Side-chain swaps in a nanobody against a DUF2489 protein

The starting design was a nanobody, modelled with its binding loops and part of its framework against the N-terminal tail and first helix of a DUF2489 domain-containing protein from Myxococcales. Every structure and binding effect described here was computed, not measured.

Target: MAEVPPTIRMQLCIEDVLRNRVPLFDGVERLLGISEQVPELARDRDLRKLAELLAQVEHLPIGAARAHWQREALHRVDRELMELERRHQDAVFYACRRLQDALGRLLA

Starting nanobody: QVQLQESGGGLVQAGGSLRLSCAASEHLDRVRLAGWFRQAPGKEREFVAAIMWSNGRKYYADSVKGRFTISRDNAKRTQYLQMSSLKPEDTAVYYCAALKFRAYYPGLEDYAYWGQGTQVTVSS

Here is the predicted structure of the unmutated complex.
Amino acid sequence: MAEVPPTIRMQLCIEDVLRNRVPLFDGVERLLGISEQVPELARDRDLRKLAELLAQVEHLPIGAARAHWQREALHRVDRELMELERRHQDAVFYACRRLQDALGRLLA
Amino acid sequence: QVQLQESGGGLVQAGGSLRLSCAASEHLDRVRLAGWFRQAPGKEREFVAAIMWSNGRKYYADSVKGRFTISRDNAKRTQYLQMSSLKPEDTAVYYCAALKFRAYYPGLEDYAYWGQGTQVTVSS
């Protein structure tokens, strides 16, 4: 995967988010990580919005951080995480669709 | 288990053309990105071209834009790289690849199937 350009890896990640192939904020976290390799998007407003939304759930176990939590604790906090995901899905999708268009123009 | 097989490599004069083919042994469901990479002696393998499967969009490395065209034929389960205006610096082993997403995590990593490679040599 390291040989695939980061702009294309972002497009793949956005597709996963928009098609519900990954948990919402796991996808957002990965997308933001890849975007660090795309200096042309350093000031992108949609990436900033996604970072703001991710910050609202950083107290909860997402991605690799889940391995540090007891299973009983995960059951309790996952209900909150699911509610936050439902609450923010539209904003994430909107930012992702606009970012998808921006990436398309950048790759053209 | 998907197997990819390249063909169409060979020796060509600078300015010439070649068409590489990559055939898949079975239907490629859940393929996300299909493409071509190349590796010249003493260099790291580099991206050449790709098609995003969901929307058919094509992507090219800057070094080949305007000279190379990627395409696909889903009925034949084949992708192609049309190379034109070839230069000596295009000399490399060319690999086709297909990236699939696993059905679920752990890990959001894609994985790829790779062909064995076909040599392209461009003489001046």

Numbering runs sequentially along each chain and follows no antibody scheme. The nanobody's Leu33, Phe47, Met52 and Tyr59 covered a largely hydrophobic strip made of target Val4, Pro5, Ile8, Gln11, Leu12 and Leu107. Beside it, Arg32 in CDR1 formed a salt bridge with target Asp16, and Ser54 in CDR2 hydrogen-bonded to target Glu15. Framework residues Phe37 and Arg45 met target Glu3, while in CDR3, Leu99 touched target Met1 and Leu108 lay against target Val22, Asp26 and Arg30. Each variant was built on the best design so far, the current lead, and compared with it. All swaps were in the binder.

Variant 1. When Arg32 to Val, Ser54 to Val and Phe101 to Ile were made together, predicted binding went down sharply. Besides its salt bridge, Arg32 had leaned on target Leu12 and hydrogen-bonded to its backbone, while Ser54 had held target Glu15. Valine's side chain can make none of those polar bonds, a plausible reason why the variant found no reliable pose.

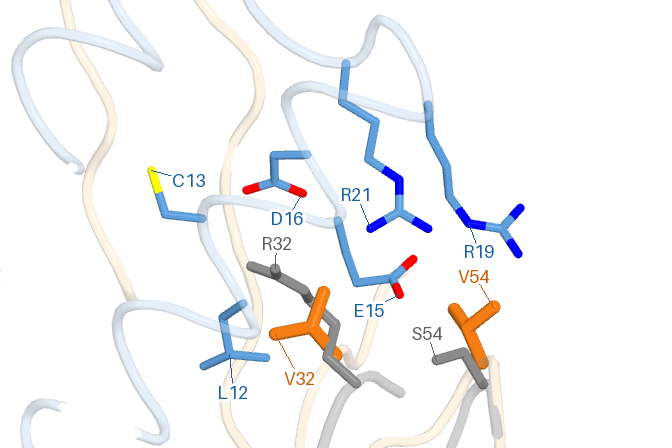
Arg32 to Val and Ser54 to Val near target Leu12, Glu15 and Asp16, with old side chains gray, new ones orange and target residues blue. Only one of the repeated predictions is pictured each time, with dashes for its possible hydrogen bonds; some don't hold up in repeat predictions, and the text doesn't count them.

Variant 2. After Arg32 to Val, Arg57 to Asn and Tyr105 to Phe, the binder showed a large predicted loss in affinity relative to the current lead. Again its placement was uncertain. Arg57 had only grazed the target and Tyr105 had made no lasting contact, so suspicion fell mainly on position 32.

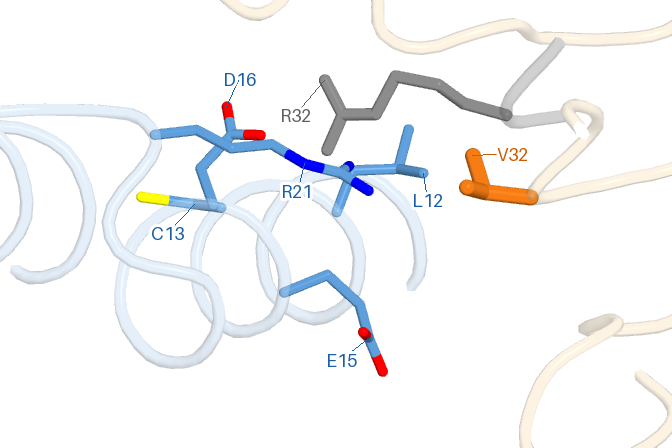
Arg32 to Val beside target Leu12, Glu15, Asp16 and Arg21.

Variant 3. Predicted affinity after Ala112 to Met: improved. Alanine had made no consistent contact, whereas the longer, flexible methionine just reached target Met1 and Val4. Extra hydrophobic cover for the tail may have helped, though the touch was light and binder Arg45 stopped packing against target Glu3. This variant became the current lead.

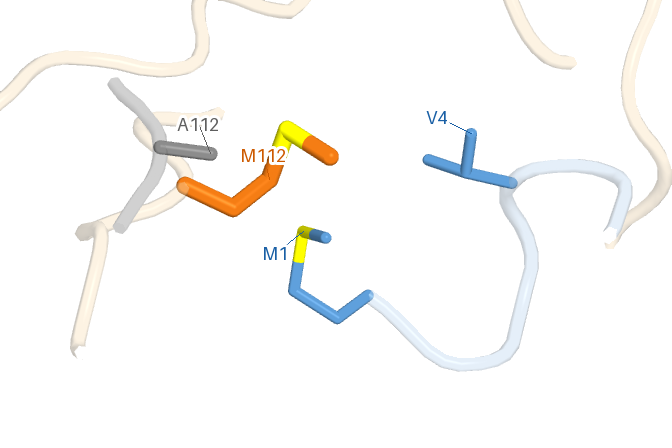
Ala112 to Met with target Met1 and Val4.

Variant 4. With Arg57 to His, Phe101 to Tyr and Leu108 to Phe, predicted binding stayed put. Position 57 remained out of contact, and either ring at 101 rested on target Arg21. In the lead, Leu108 touched target Asp16, Val22 and Arg30, and phenylalanine kept the first two. These swaps were not carried forward.

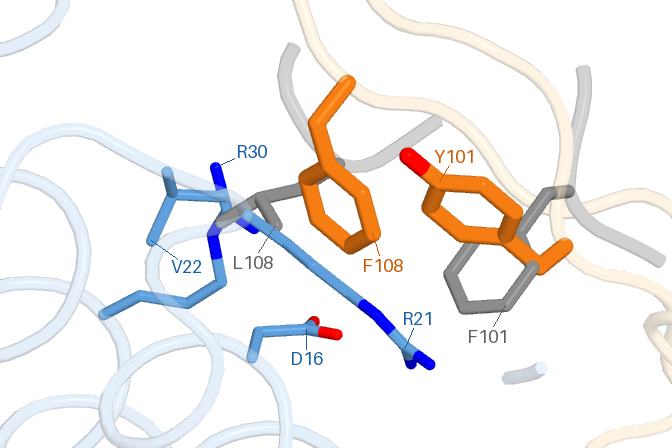
Leu108 to Phe and Phe101 to Tyr with target Asp16, Arg21, Val22 and Arg30.

Variant 5. After Leu108 to Ala alone, the binder roughly matched the current lead in computed affinity. Alanine gave up all of leucine's contacts, which suggested that they had contributed little. A side chain can touch the target without doing much to hold it. The lead kept its leucine.

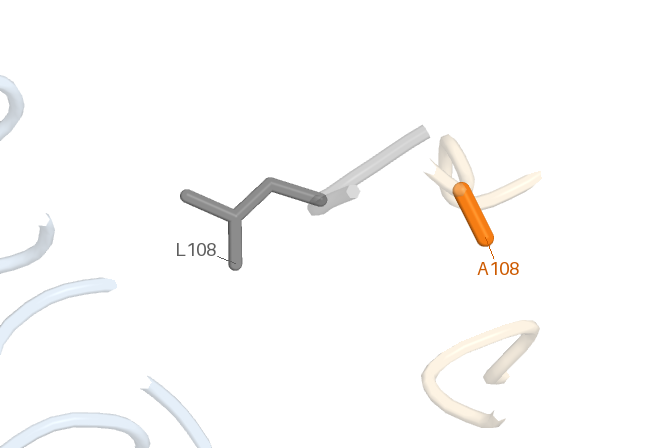
Leu108 to Ala, with the old binder laid onto the new pose and no target residue near enough to draw.

Variant 6. Predicted affinity after Arg32 to Met, Tyr59 to Ile and Gly107 to Trp: greatly reduced. No convincing complex emerged. The lead's Arg32 had paired with both Glu15 and Asp16 of the target, and methionine offered length without charge. Removing the Tyr59 ring from target Ile8 and Leu107, or replacing a flexible glycine, could also have hurt.

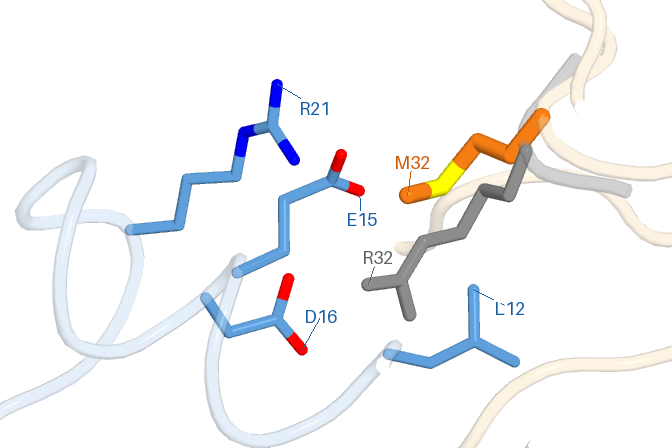
Arg32 to Met, laid onto the earlier design's pose, with target Leu12, Glu15, Asp16 and Arg21.

Variant 7. When Met52 to Leu, Ser54 to Trp and Leu99 to Tyr were introduced, modelled binding went down. Tryptophan kept a hydrogen bond to target Glu15 and added packing along the helix. However, position 52 let go of target Leu12, position 99 moved from target Met1 to Leu12, binder Leu33 lost target Val4 and Ile8, and binder Arg32 lost its bridge to Glu15. The added bulk may have bought local contacts at the expense of the overall fit.

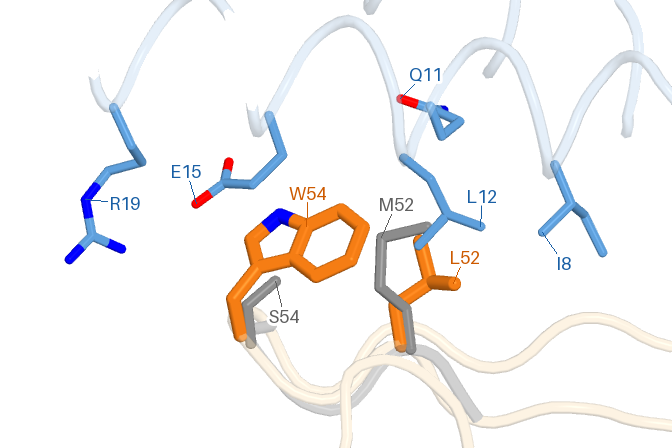
Ser54 to Trp and Met52 to Leu with target Ile8, Gln11, Leu12 and Glu15.

Variant 8. After Leu33 to Ile, Tyr59 to Ser and Phe101 to Trp, the binder showed a predicted loss in affinity. All three positions kept their target partners, so the contacts did not explain the result. One possibility was that a small, polar serine covered target Ile8 and Leu107 less well than a ring had.

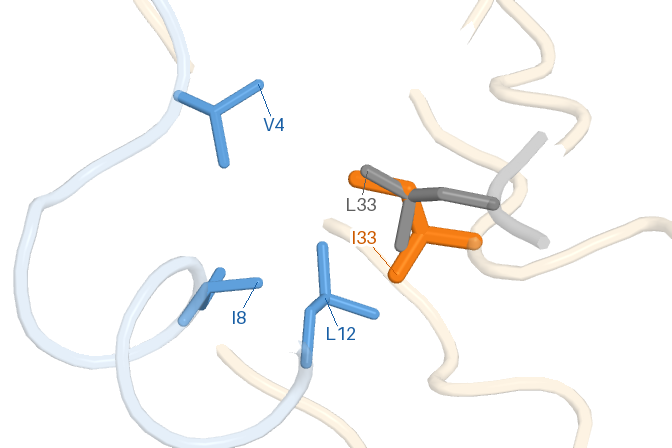
Leu33 to Ile with target Val4, Ile8 and Leu12.

Variant 9. Computed affinity after Met52 to Lys: essentially unchanged. Methionine's packing against target Gln11 and Leu12 gave way to a salt bridge with target Glu15. Binder Ser54 lost its hydrogen bond to that glutamate, while binder Tyr59 gained one to Gln11. The gains and losses apparently cancelled, and Met52 stayed.

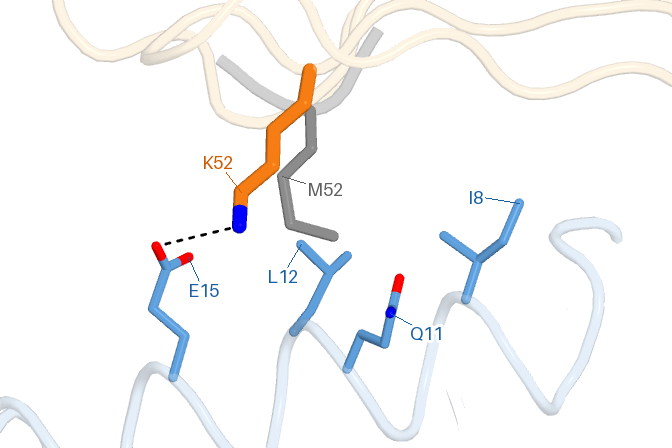
Met52 to Lys with target Ile8, Gln11, Leu12 and Glu15.

Variant 10. With Arg32 to Lys, Arg57 to Asn and Pro106 to Tyr, predicted binding went up. Lysine kept the salt bridge to target Asp16 but dropped arginine's contacts with target Leu12 and Glu15. Binder Leu33 now reached Leu12, and binder Phe37 reached target Val4. A slimmer positive side chain may have let the hydrophobic surfaces settle together, though the other two swaps, both out of contact, could have acted through loop shape. All three were carried into the new lead.

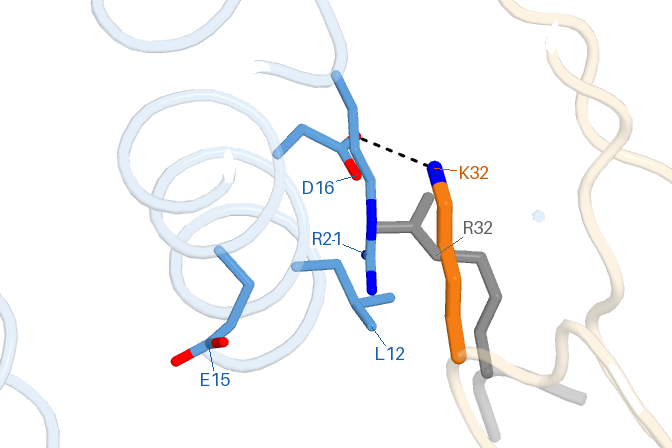
Arg32 to Lys with target Leu12, Glu15, Asp16 and Arg21.

Variant 11. After Lys32 to Thr, Leu33 to Tyr and Ser54 to Tyr, the binder showed a steep fall in predicted affinity. It could no longer be placed with confidence. Threonine removed the charge facing target Asp16, and the tyrosines put large rings where smaller residues had met the hydrophobic strip and target Glu15. Any of these could have contributed.

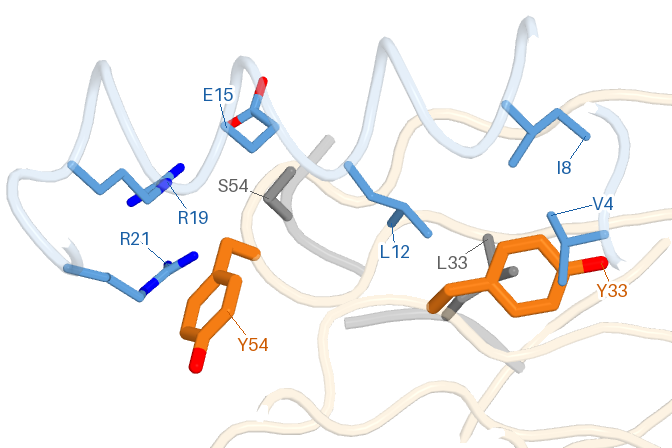
Ser54 to Tyr and Leu33 to Tyr with target Val4, Ile8, Leu12 and Glu15.

Variant 12. Predicted affinity after Ala103 to Ser: about the same. Neither residue engaged the target. Nearby, binder Tyr104 and Tyr105 took over contact with target Val22 from binder Leu108, suggesting that this part of CDR3 had several comparable arrangements. The swap was not kept.

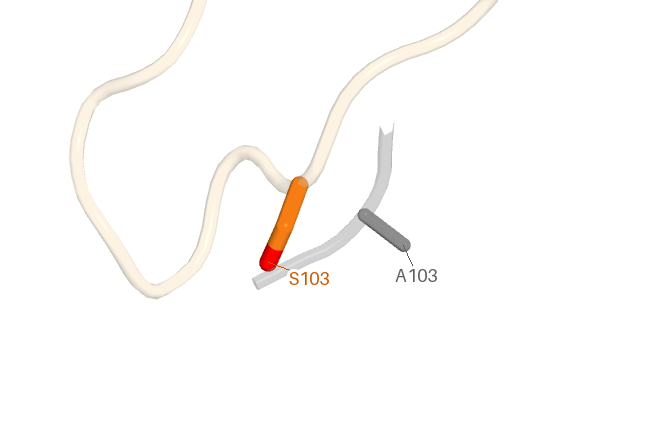
Ala103 to Ser, with no target residue close enough to draw.

Variant 13. When Lys32 to Glu was made alone, predicted binding dropped a long way. Lysine had paired with target Asp16 while sitting near the like charge of target Arg21. Glutamate formed a salt bridge with Arg21 instead, but also brought a negative charge toward the target's acidic Glu15 and Asp16. This single swap was the clearest evidence that complementing the acidic patch mattered more than pairing with the arginine.

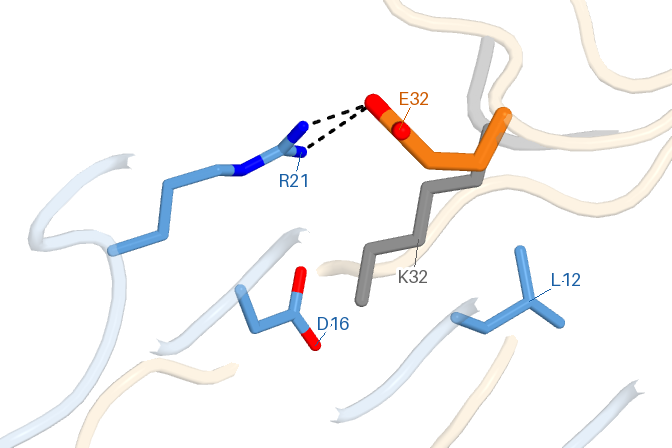
Lys32 to Glu with target Leu12, Asp16 and Arg21.

Variant 14. After Asp29 to Arg, the binder showed lower modelled affinity than the current lead. Neither side chain made a lasting contact, so no direct interaction explained it. Binder Phe37 lost target Val4 and binder Tyr104 gained target Val22, hinting at an indirect shift. Evidently, positive charge did not help everywhere in CDR1.

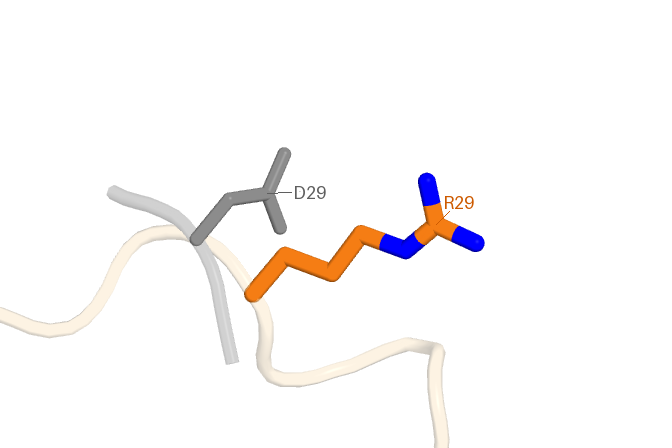
Asp29 to Arg, with no target residue within drawing distance.

Variant 15. Expected affinity after Ser54 to Gly, Leu99 to Met and Leu108 to Glu: reduced. Glycine lost the hydrogen bond to target Glu15, and glutamate left target Arg21 and Val22, only brushing Arg30. Methionine kept target Met1 and added Leu12, and binder Tyr104 made new contacts, but these apparently did not compensate.

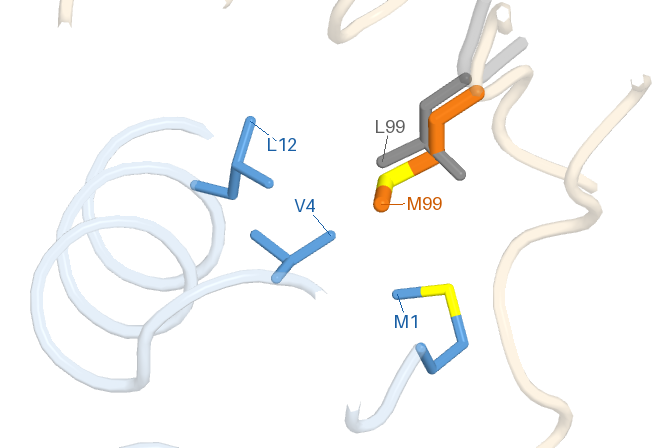
Leu99 to Met with target Met1, Val4 and Leu12.

Variant 16. With Met52 to His, Leu99 to Val and Leu108 to Lys, computed binding went down. Histidine hydrogen-bonded to target Glu15, but binder Ser54 lost its own bond there, and methionine's cover of target Gln11 and Leu12 disappeared. Valine still touched target Met1, while lysine gave up target Arg21 and Val22. A similar trade at position 52 had been neutral in variant 9, so the blame could not simply go to histidine.

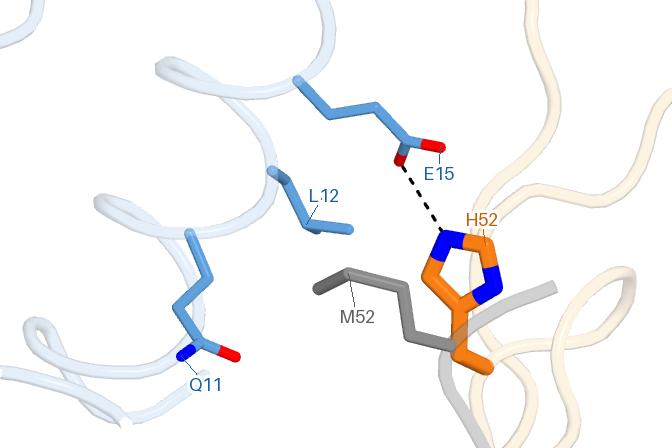
Met52 to His with target Gln11, Leu12 and Glu15.

Variant 17. After Leu33 to His, Tyr59 to Trp and Leu99 to Tyr, the binder showed a large predicted loss in affinity and had no well-defined position on the target. Leu33 had covered target Val4, Ile8 and Leu12, a greasy surface probably ill suited to polar histidine. The larger side chains at 59 and 99 may also have crowded the interface.

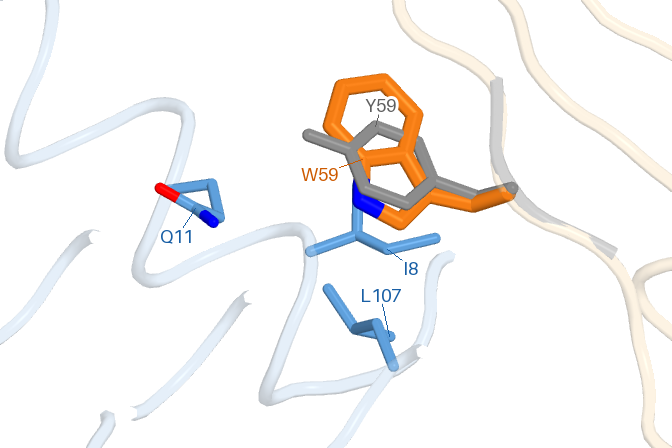
Tyr59 to Trp, laid onto the earlier design's pose, with target Ile8, Gln11 and Leu107.

The best design overall was variant 10, carrying Arg32 to Lys, Arg57 to Asn, Pro106 to Tyr and the earlier Ala112 to Met. Its predicted binding was far better than that of the starting design, with moderate confidence in the modelled interface.

Final nanobody: QVQLQESGGGLVQAGGSLRLSCAASEHLDRVKLAGWFRQAPGKEREFVAAIMWSNGNKYYADSVKGRFTISRDNAKRTQYLQMSSLKPEDTAVYYCAALKFRAYYYGLEDYMYWGQGTQVTVSS

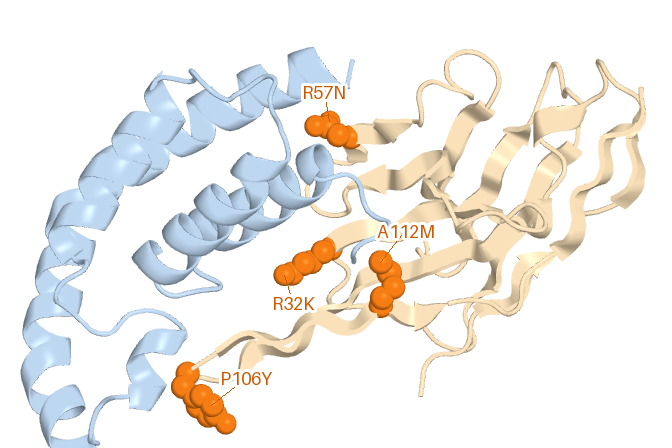
The whole final complex, with the target pale blue, the binder pale orange and side chains that differ from the start as orange spheres.

What did this target want from a binder? Most clearly, the predictions favored a positive side chain at binder position 32, facing target Asp16. Lysine and arginine both served, and every variant with neither fared far worse, although only glutamate was tested alone.

They also favored hydrophobic cover of the tail and helix: Leu33 on target Val4, Ile8 and Leu12, Tyr59 on target Ile8 and Leu107, and Leu99 on target Met1. Next to these, a small, polar Ser54 suited target Glu15. Every variant that changed one of these four lost ground, but always with other swaps present. Met52 lay along the helix, where lysine did about as well, and methionine was preferred over alanine at 112, beside the tail. The framework contributed untested contacts, with Phe37, Arg45 and Trp114 around target Glu3, Phe47 on target Pro5 and Ile8, and Lys65 bonded to the target's C-terminal backbone.

Binder position 108 tolerated alanine or phenylalanine, though charged residues there appeared only in variants predicted to bind less well. Above all, the predictions argued against neutralizing or reversing the charge at 32. They also disfavored arginine at 29 and, more tentatively, bulky rings at 33, 54 and 99, even where those rings added contacts.